# A minibinder against a required for excision 1-B domain-containing protein

The target, a required for excision 1-B domain-containing protein from Syngnathinae (possibly a single domain of it): MVSTDFKGLIQRFYQLQSERLEAYRLFEEGHEAYLRTSPQYDFDHYKQLVHEITKAFSGISLEVLDIKEKFHQQFDRPDLSEHIEKLQCKEKQKLELTAQLQLARQRAQDHPEDDACQEKIHKLKHELITNKEALSDIMQDFKYDSEECD

The starting design, a 78-residue minibinder: MKKKLTKEEQIEELEEFIEELEEEIEAVKEEMEEIIEESGDGDDISDVFLLIYIFMYYSLLLILEGAKAFLKKLKSEQ

Modelled complex:
């Protein structure tokens, strides 16, 4: 009953993470372009970008959850399923921190004399670095356990 | 044939945009409250949608603050 579908599921999981990274890159580029339109920000274009990014992240997250369930249910690999659960927790943090950072960056641009805005940016950037390190560790653990054949 | 808007027309359009955005933000907040109330913290699918609404909330708040700042600038130039 179990077939080469396990390897295909692993490959799809990595493909989804690659798609998530690309979505973050596109979002970052769009936000930078938006900030350059100050003080008459291009609100309609940026709002459309937010909706497209939201759709992408929800689709990716839902498919990752489906993969998590399949590792546990179909392949009796709760260890891989647990890694994905940890990943999703940290990806939730990352998306929220990213949105908060973008808001803080706009506030700092609009109020360049306010040191509190810069302090918030530095705090959020530090939290994102810590989050990125945790994500890297989780992905390395997943890779190690997924490549364990016997 | 797009005509250039007067400053007063720009203010009216921006005020309308802000009103619509505030309504959208309130709808997002209500959706988040419903998810929290109905599912609790243990449902993976509900967690995805809660996260998405949190992201939308902060992103729409960003747009609202920018629009309000620009509106204030336009009115001060009257």
């Amino acid at each position: 009953m179990v077939s080469t579908d396990f390897k295909g599921l692993i490959q799809r999981f990595y493909q989804l993470q690659s798609e998530r990274l690309e979505a973050y890159r596109l979002f970052e580029e769009g936000h930078e372009a938006y900030l350059r339109t100050s003080p008459q920000y291009d609100f309609d274009h940026y709002k459309q970008l937010v909706h497209e990014i939201t759709k992408a992240f929800s689709g990716i997250s839902l498919e990752v959850l489906d993969i998590k369930e399949k590792f546990h249910q179909q392949f009796d690999r709760p260890d891989l399923s647990e890694h994905i659960e940890k990943l999703q927790c940290k990806e939730k943090q990352k998306l929220e921190l990213t949105a908060q950072l973008q808001l803080a960056r706009q506030r700092a641009q609009d109020h360049p004399e306010d040191d509190a805005c810069q302090e918030k940016i530095h705090k959020l950037k530090h939290e994102l670095i810590t989050n990125k390190e945790a994500l890297s560790d989780i992905m390395q653990d997943f890779k190690y356990d997924s490549e364990e054949c016997d | 044939m797009k005509k250039k808007l007067t400053k007063e027309e720009q203010i009216e359009e921006l005020e309308e945009f802000i009103e619509e955005l505030e309504e959208e933000i309130e709808a997002v907040k209500e959706e988040m409250e419903e998810i929290i109330e109905e599912s609790g913290d243990g449902d993976d699918i509900s967690d995805v949608f809660l996260l998405i609404y949190i992201f939308m909330y902060y992103s729409l708040l960003l747009i609202l603050e920018g629009a309000k700042a620009f509106l204030k600038k336009l009115k001060s130039e009257q």

The site was largely helical. The binder's second helix lay across it, reaching from target L62, L65 and K68 at one end, past T54, L95 and L103, to F43 and the loop residues P39 and Q40 at the other. Its first helix touched target F43 and K47.

All structures and binding outcomes described here were predicted by computer, and none was measured. Each design was made from, and compared with, the best so far, called the reference, which was initially the starting design. Edits always refer to binder residues.

## Design 1: E24Y and I45Y

Together, E24Y in the first helix and I45Y in the second were predicted to weaken binding. Binder E24 had formed a salt bridge with target K47, whereas the uncharged tyrosine found no steady partner. Y45 still lay against target L62, but binder V48 lost target S61 and L65, and binder L51 lost target K92. Either the missing charge or the added bulk could have been responsible.

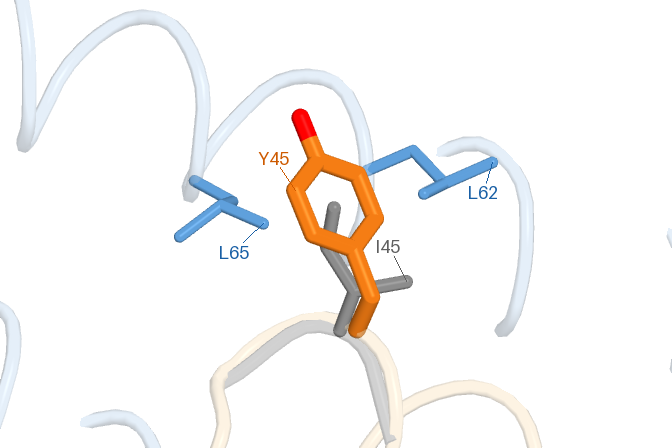
I45Y beside target L62 and L65, with the old side chain in gray, the new one in orange and target residues in blue. Only one of the repeated predictions is pictured each time, with dashes for its possible hydrogen bonds; the text goes by what most predictions agree on, which may be fewer bonds.

## Design 2: F55Y

F55Y, midway along the second helix, was predicted to weaken binding greatly. The phenylalanine had sat among target F27, I53, L95 and A99, all nonpolar. Tyrosine exchanged A99 for V50 and T54, and binder Y58 gained a hydrogen bond to target E96. The likely cost was the added hydroxyl, which is expensive to bury without a partner.

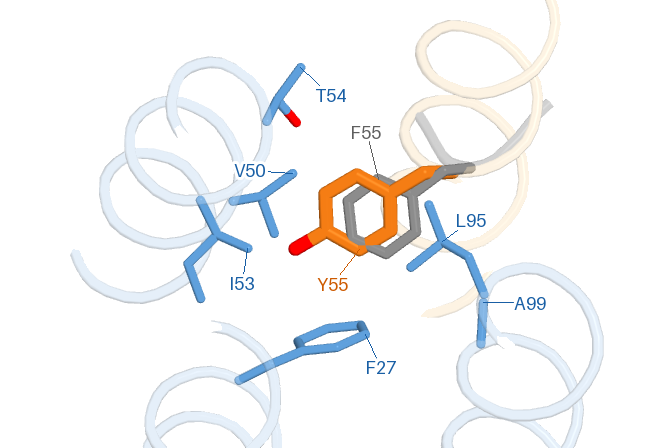
F55Y among target F27, V50, I53, T54, L95 and A99.

## Design 3: A67V

A67V was predicted to weaken binding. Both side chains rested on target F43, so the branched valine added no new partner, while binder K73 lost touch with target P39. The extra bulk may have nudged this end of the second helix away from the target's loop.

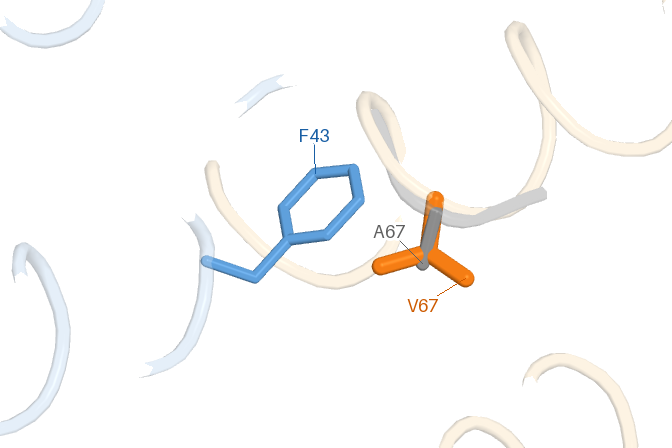
A67V next to target F43.

## Design 4: F49A and Y58W

Combining F49A with Y58W, both in the second helix, brought a large predicted loss of binding. Binder F49 had only grazed target L62, and alanine made no lasting contact. Y58 had lain against target E96, A99 and Q100, hydrogen bonding to Q100. Tryptophan reached L103 but gave up E96 and the hydrogen bond. New contacts elsewhere, including binder F55 with target F57, did not compensate, and this design alone could not apportion the loss.

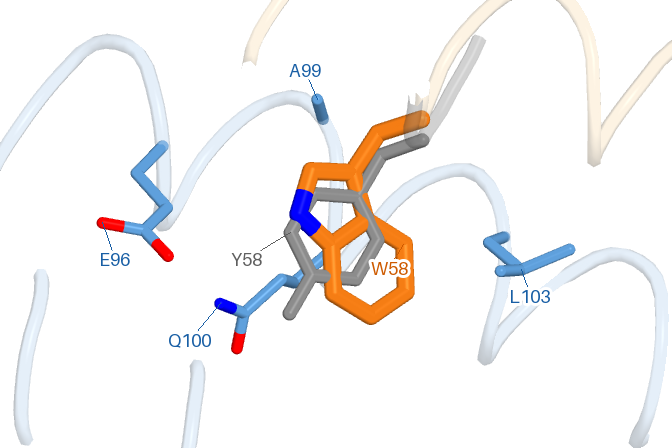
Y58W with target E96, A99, Q100 and L103.

## Design 5: I63V

Shortening the side chain with I63V was predicted to weaken binding. The isoleucine had spanned target F43, Y46 and K47, while valine kept the aromatic residues but no longer reached the lysine. Although binder E65 gained packing against target R107 and binder A69 met target D110, the missing carbon apparently mattered more.

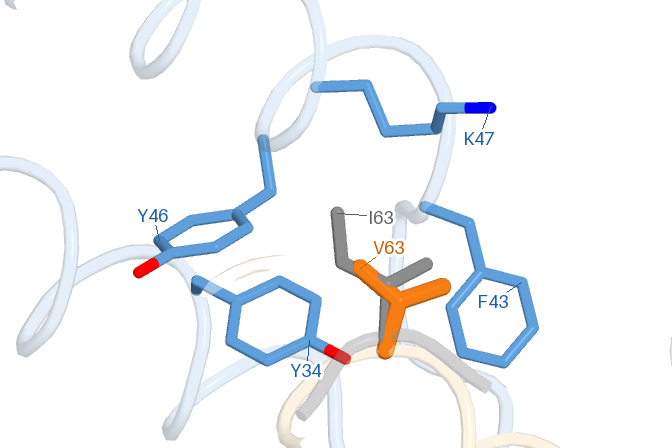
I63V with target Y34, F43, Y46 and K47.

## Design 6: I52L and F55Q

I52L and F55Q together were predicted to weaken binding severely. Leucine at 52 kept target T54 and S58 but lost F57, and glutamine at 55 retained only target L95. Binder V48 and M56 also lost target L65 and T54, respectively. A polar amide in nonpolar surroundings was a plausible cause, in line with F55Y, though I52L may have contributed.

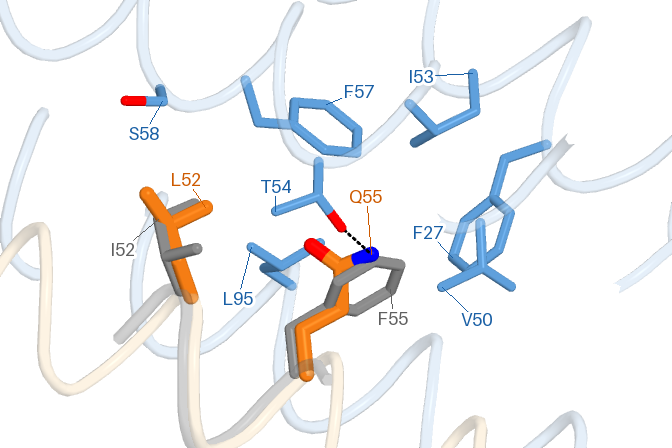
F55Q and I52L with target F27, V50, I53, T54, F57, S58 and L95.

## Design 7: Y58W

On its own, Y58W was predicted to weaken binding. Tryptophan again traded target E96 and the hydrogen bond to Q100 for L103, and binder L61 lost its own contact with L103. Tyrosine seemed better suited to this partly polar surface. The steeper loss in design 4 suggested that F49A had carried an additional cost, which its marginal target contact did not explain.

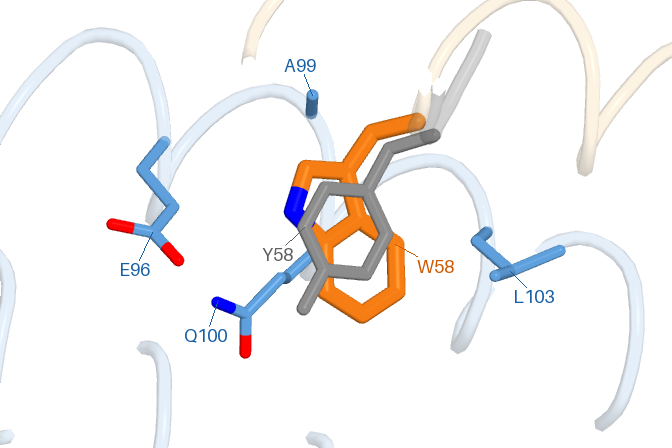
Y58W against target E96, A99, Q100 and L103.

## Design 8: F55R

F55R was predicted to weaken binding sharply. The complex could not be placed reliably, so no contacts could be assigned to the arginine. Bringing a charge into the space among target F27, I53, L95 and A99 would mean stripping away its water with little in return, a probable reason for the loss.

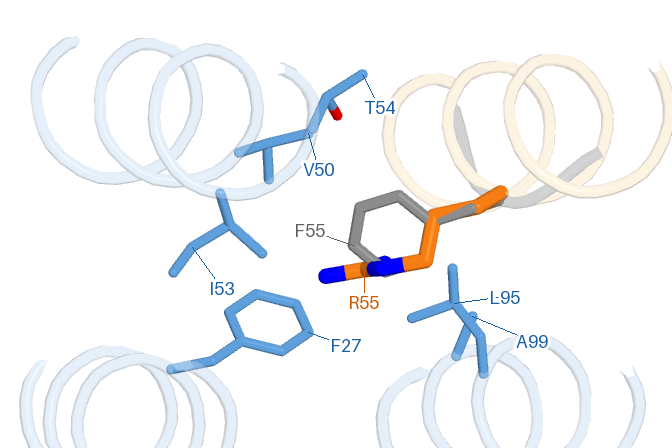
F55R, laid onto the earlier design's pose, with target F27, V50, I53, T54, L95 and A99.

## Design 9: L61W

A large drop in predicted binding followed L61W. The leucine, in the second helix, had made a simple hydrophobic contact with target L103. With tryptophan the binder's position was uncertain, so crowding by the larger ring remained only a conjecture. After these designs, the reference was still the starting sequence.

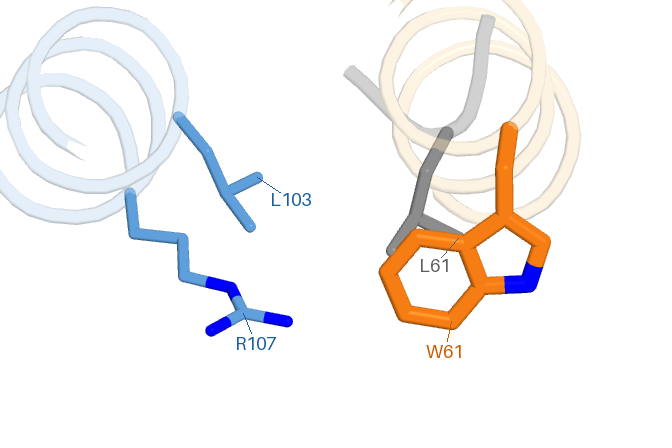
L61W near target L103 and R107.

## Design 10: F17Y and F55I

F17Y, in the first helix, and F55I were jointly predicted to strengthen binding, and this design became the reference. Y17 kept the contact with target F43. I55 held on to target L95 but left F27, I53 and A99 for T54 and F57. Binder V48 shifted from target S61 and L65 to S58, Y58 gained a hydrogen bond to target E96, and E65 packed against target R107, while the salt bridge from E24 to target K47 disappeared.

Neither edit could be credited alone. Still, position 55 evidently did not require an aromatic ring, and isoleucine differed from tyrosine, glutamine and arginine in being wholly nonpolar.

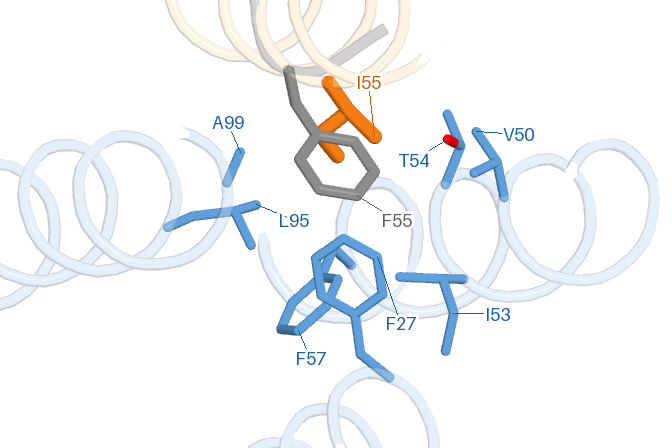
F55I with target F27, V50, I53, T54, F57, L95 and A99.

## Design 11: L62V

L62V was predicted to strengthen binding and was carried forward with F17Y and F55I as the new reference. Valine touched the same target residues as leucine, namely Y34, Y46, Q102, L103 and Q106, and binder S59 gained target Y46. The shorter side chain may have let the second helix settle closer without sacrificing any partner.

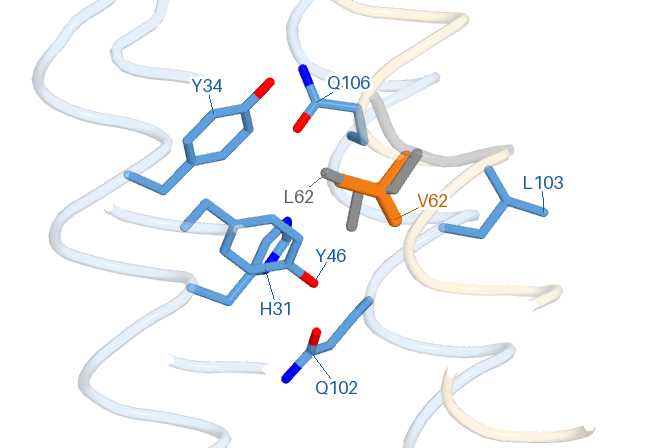
L62V among target H31, Y34, Y46, Q102, L103 and Q106.

## Design 12: G66A and F70Y

The pair G66A and F70Y was predicted to weaken binding. Binder G66 had lain just within reach of target Y34, Y41, F43, Q106 and D110, and the new methyl group pressed on Y41. Tyrosine at 70 met target P39 and Q40, as phenylalanine had. These contacts showed no obvious defect, though glycine may have allowed a closer approach.

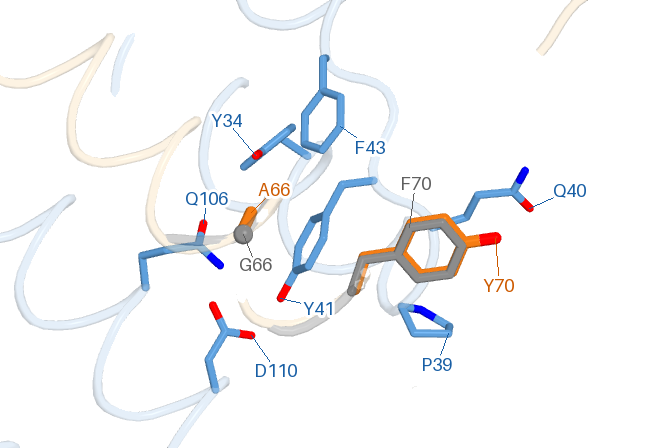
G66A and F70Y with target Y34, P39, Q40, Y41, F43, Q106 and D110.

## Design 13: S59A and G66A

Weaker binding was predicted for S59A with G66A. Binder S59 had touched target Y46 and V50, but alanine kept only V50, and A66 again met target Y41. Farther along the helix, binder L50 lost target K92 and I55 lost target F57. Both designs containing G66A had fallen behind, hinting that space there was tight, but the edit was never tested alone.

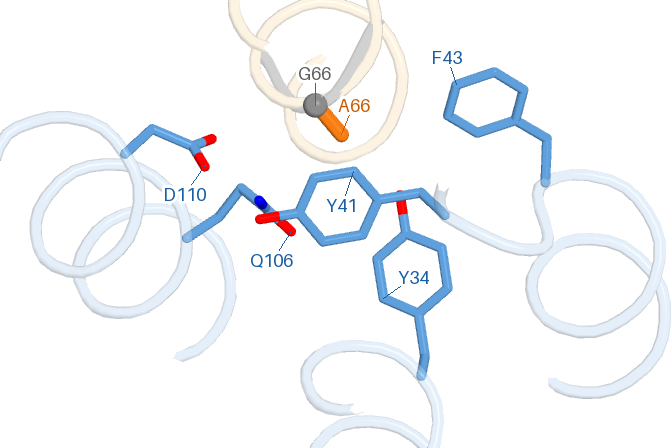
G66A with target Y34, Y41, F43, Q106 and D110.

## Design 14: I54L

I54L left predicted binding essentially unchanged, and the reference was retained. Leucine lay against target E96 as isoleucine had, although binder L50 lost target K92 and Y58 lost its packing on E96. This position seemed indifferent to where the side chain branched.

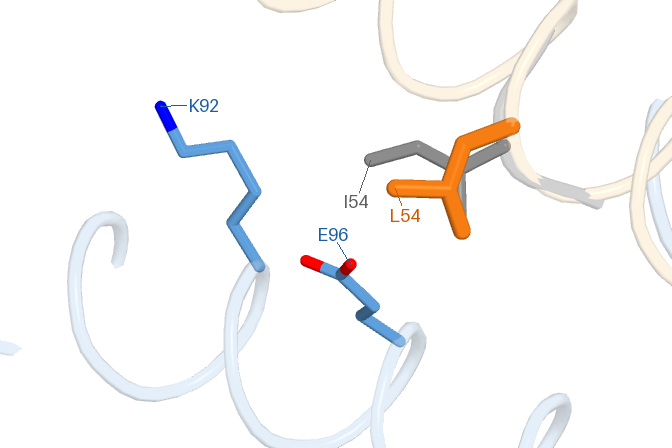
I54L near target K92 and E96.

## Design 15: A67Y

A67Y was predicted to weaken binding. Tyrosine took up the alanine's contact with target F43, but binder Y17 lost that residue. Binder Y58 also lost target L103, and V62 lost target Q102 while gaining a backbone hydrogen bond to Q106. As with A67V, a larger side chain here appeared to disturb neighbouring contacts.

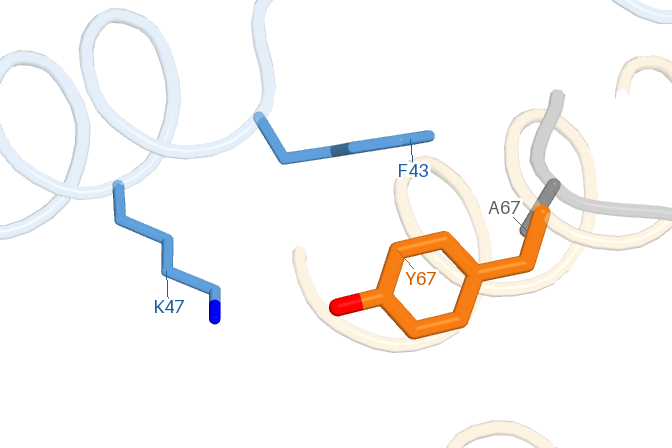
A67Y beside target F43 and K47.

## Design 16: I63A

With I63A, binding was predicted to weaken. Where isoleucine had packed against target F43, Y46 and K47, alanine merely brushed Y34 and F43. Binder V62 again lost target Q102 and gained the backbone hydrogen bond to Q106. Together with I63V, this suggested that the position needed isoleucine's reach.

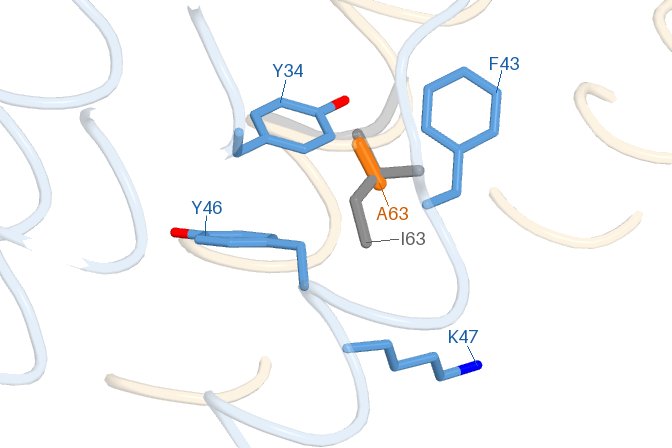
I63A with target Y34, F43, Y46 and K47.

## The final design

The best overall was design 11, carrying F17Y, F55I and L62V: MKKKLTKEEQIEELEEYIEELEEEIEAVKEEMEEIIEESGDGDDISDVFLLIYIIMYYSLLVILEGAKAFLKKLKSEQ

It was predicted to bind far more strongly than the starting design, and its interface was modelled with confidence.

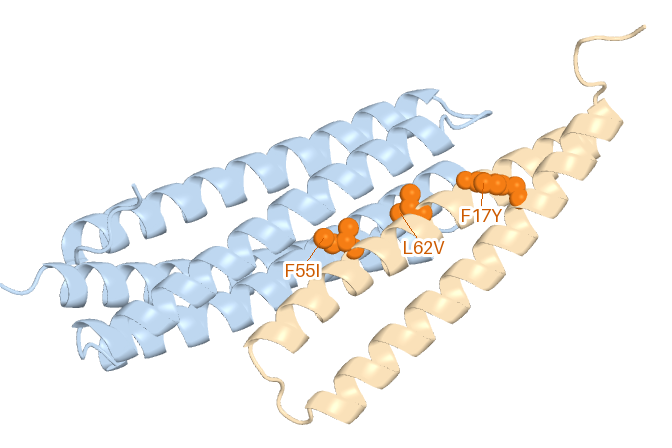
The final complex, with the target in pale blue, the binder in pale orange and side chains that differ from the start as orange spheres.

## What the target wanted from a binder

The predictions favored a helix with closely fitted, mostly nonpolar side chains along its middle. Binder position 55 suited a nonpolar residue near target L95, such as isoleucine or phenylalanine. Position 62 favored compact valine between target Y34, Y46 and L103, whereas 63 favored the longer isoleucine across target F43, Y46 and K47. Tyrosine suited 58, where it could both pack and hydrogen bond to target Q100, and leucine suited 61, against target L103. Position 54 accepted isoleucine or leucine.

Small residues were favored near target F43 and Y41, with alanine at binder position 67 and, less certainly, glycine at 66. Binder D44, D47 and E65 formed salt bridges with target K68, K92 and R107, but were never varied, so their contribution remained untested.

The predictions argued against polar or charged groups at 55, tryptophan at 58 or 61, shortening 63 and enlarging 67. They favored fit over size, since every design that introduced a bulkier side chain along the second helix was predicted to bind more weakly.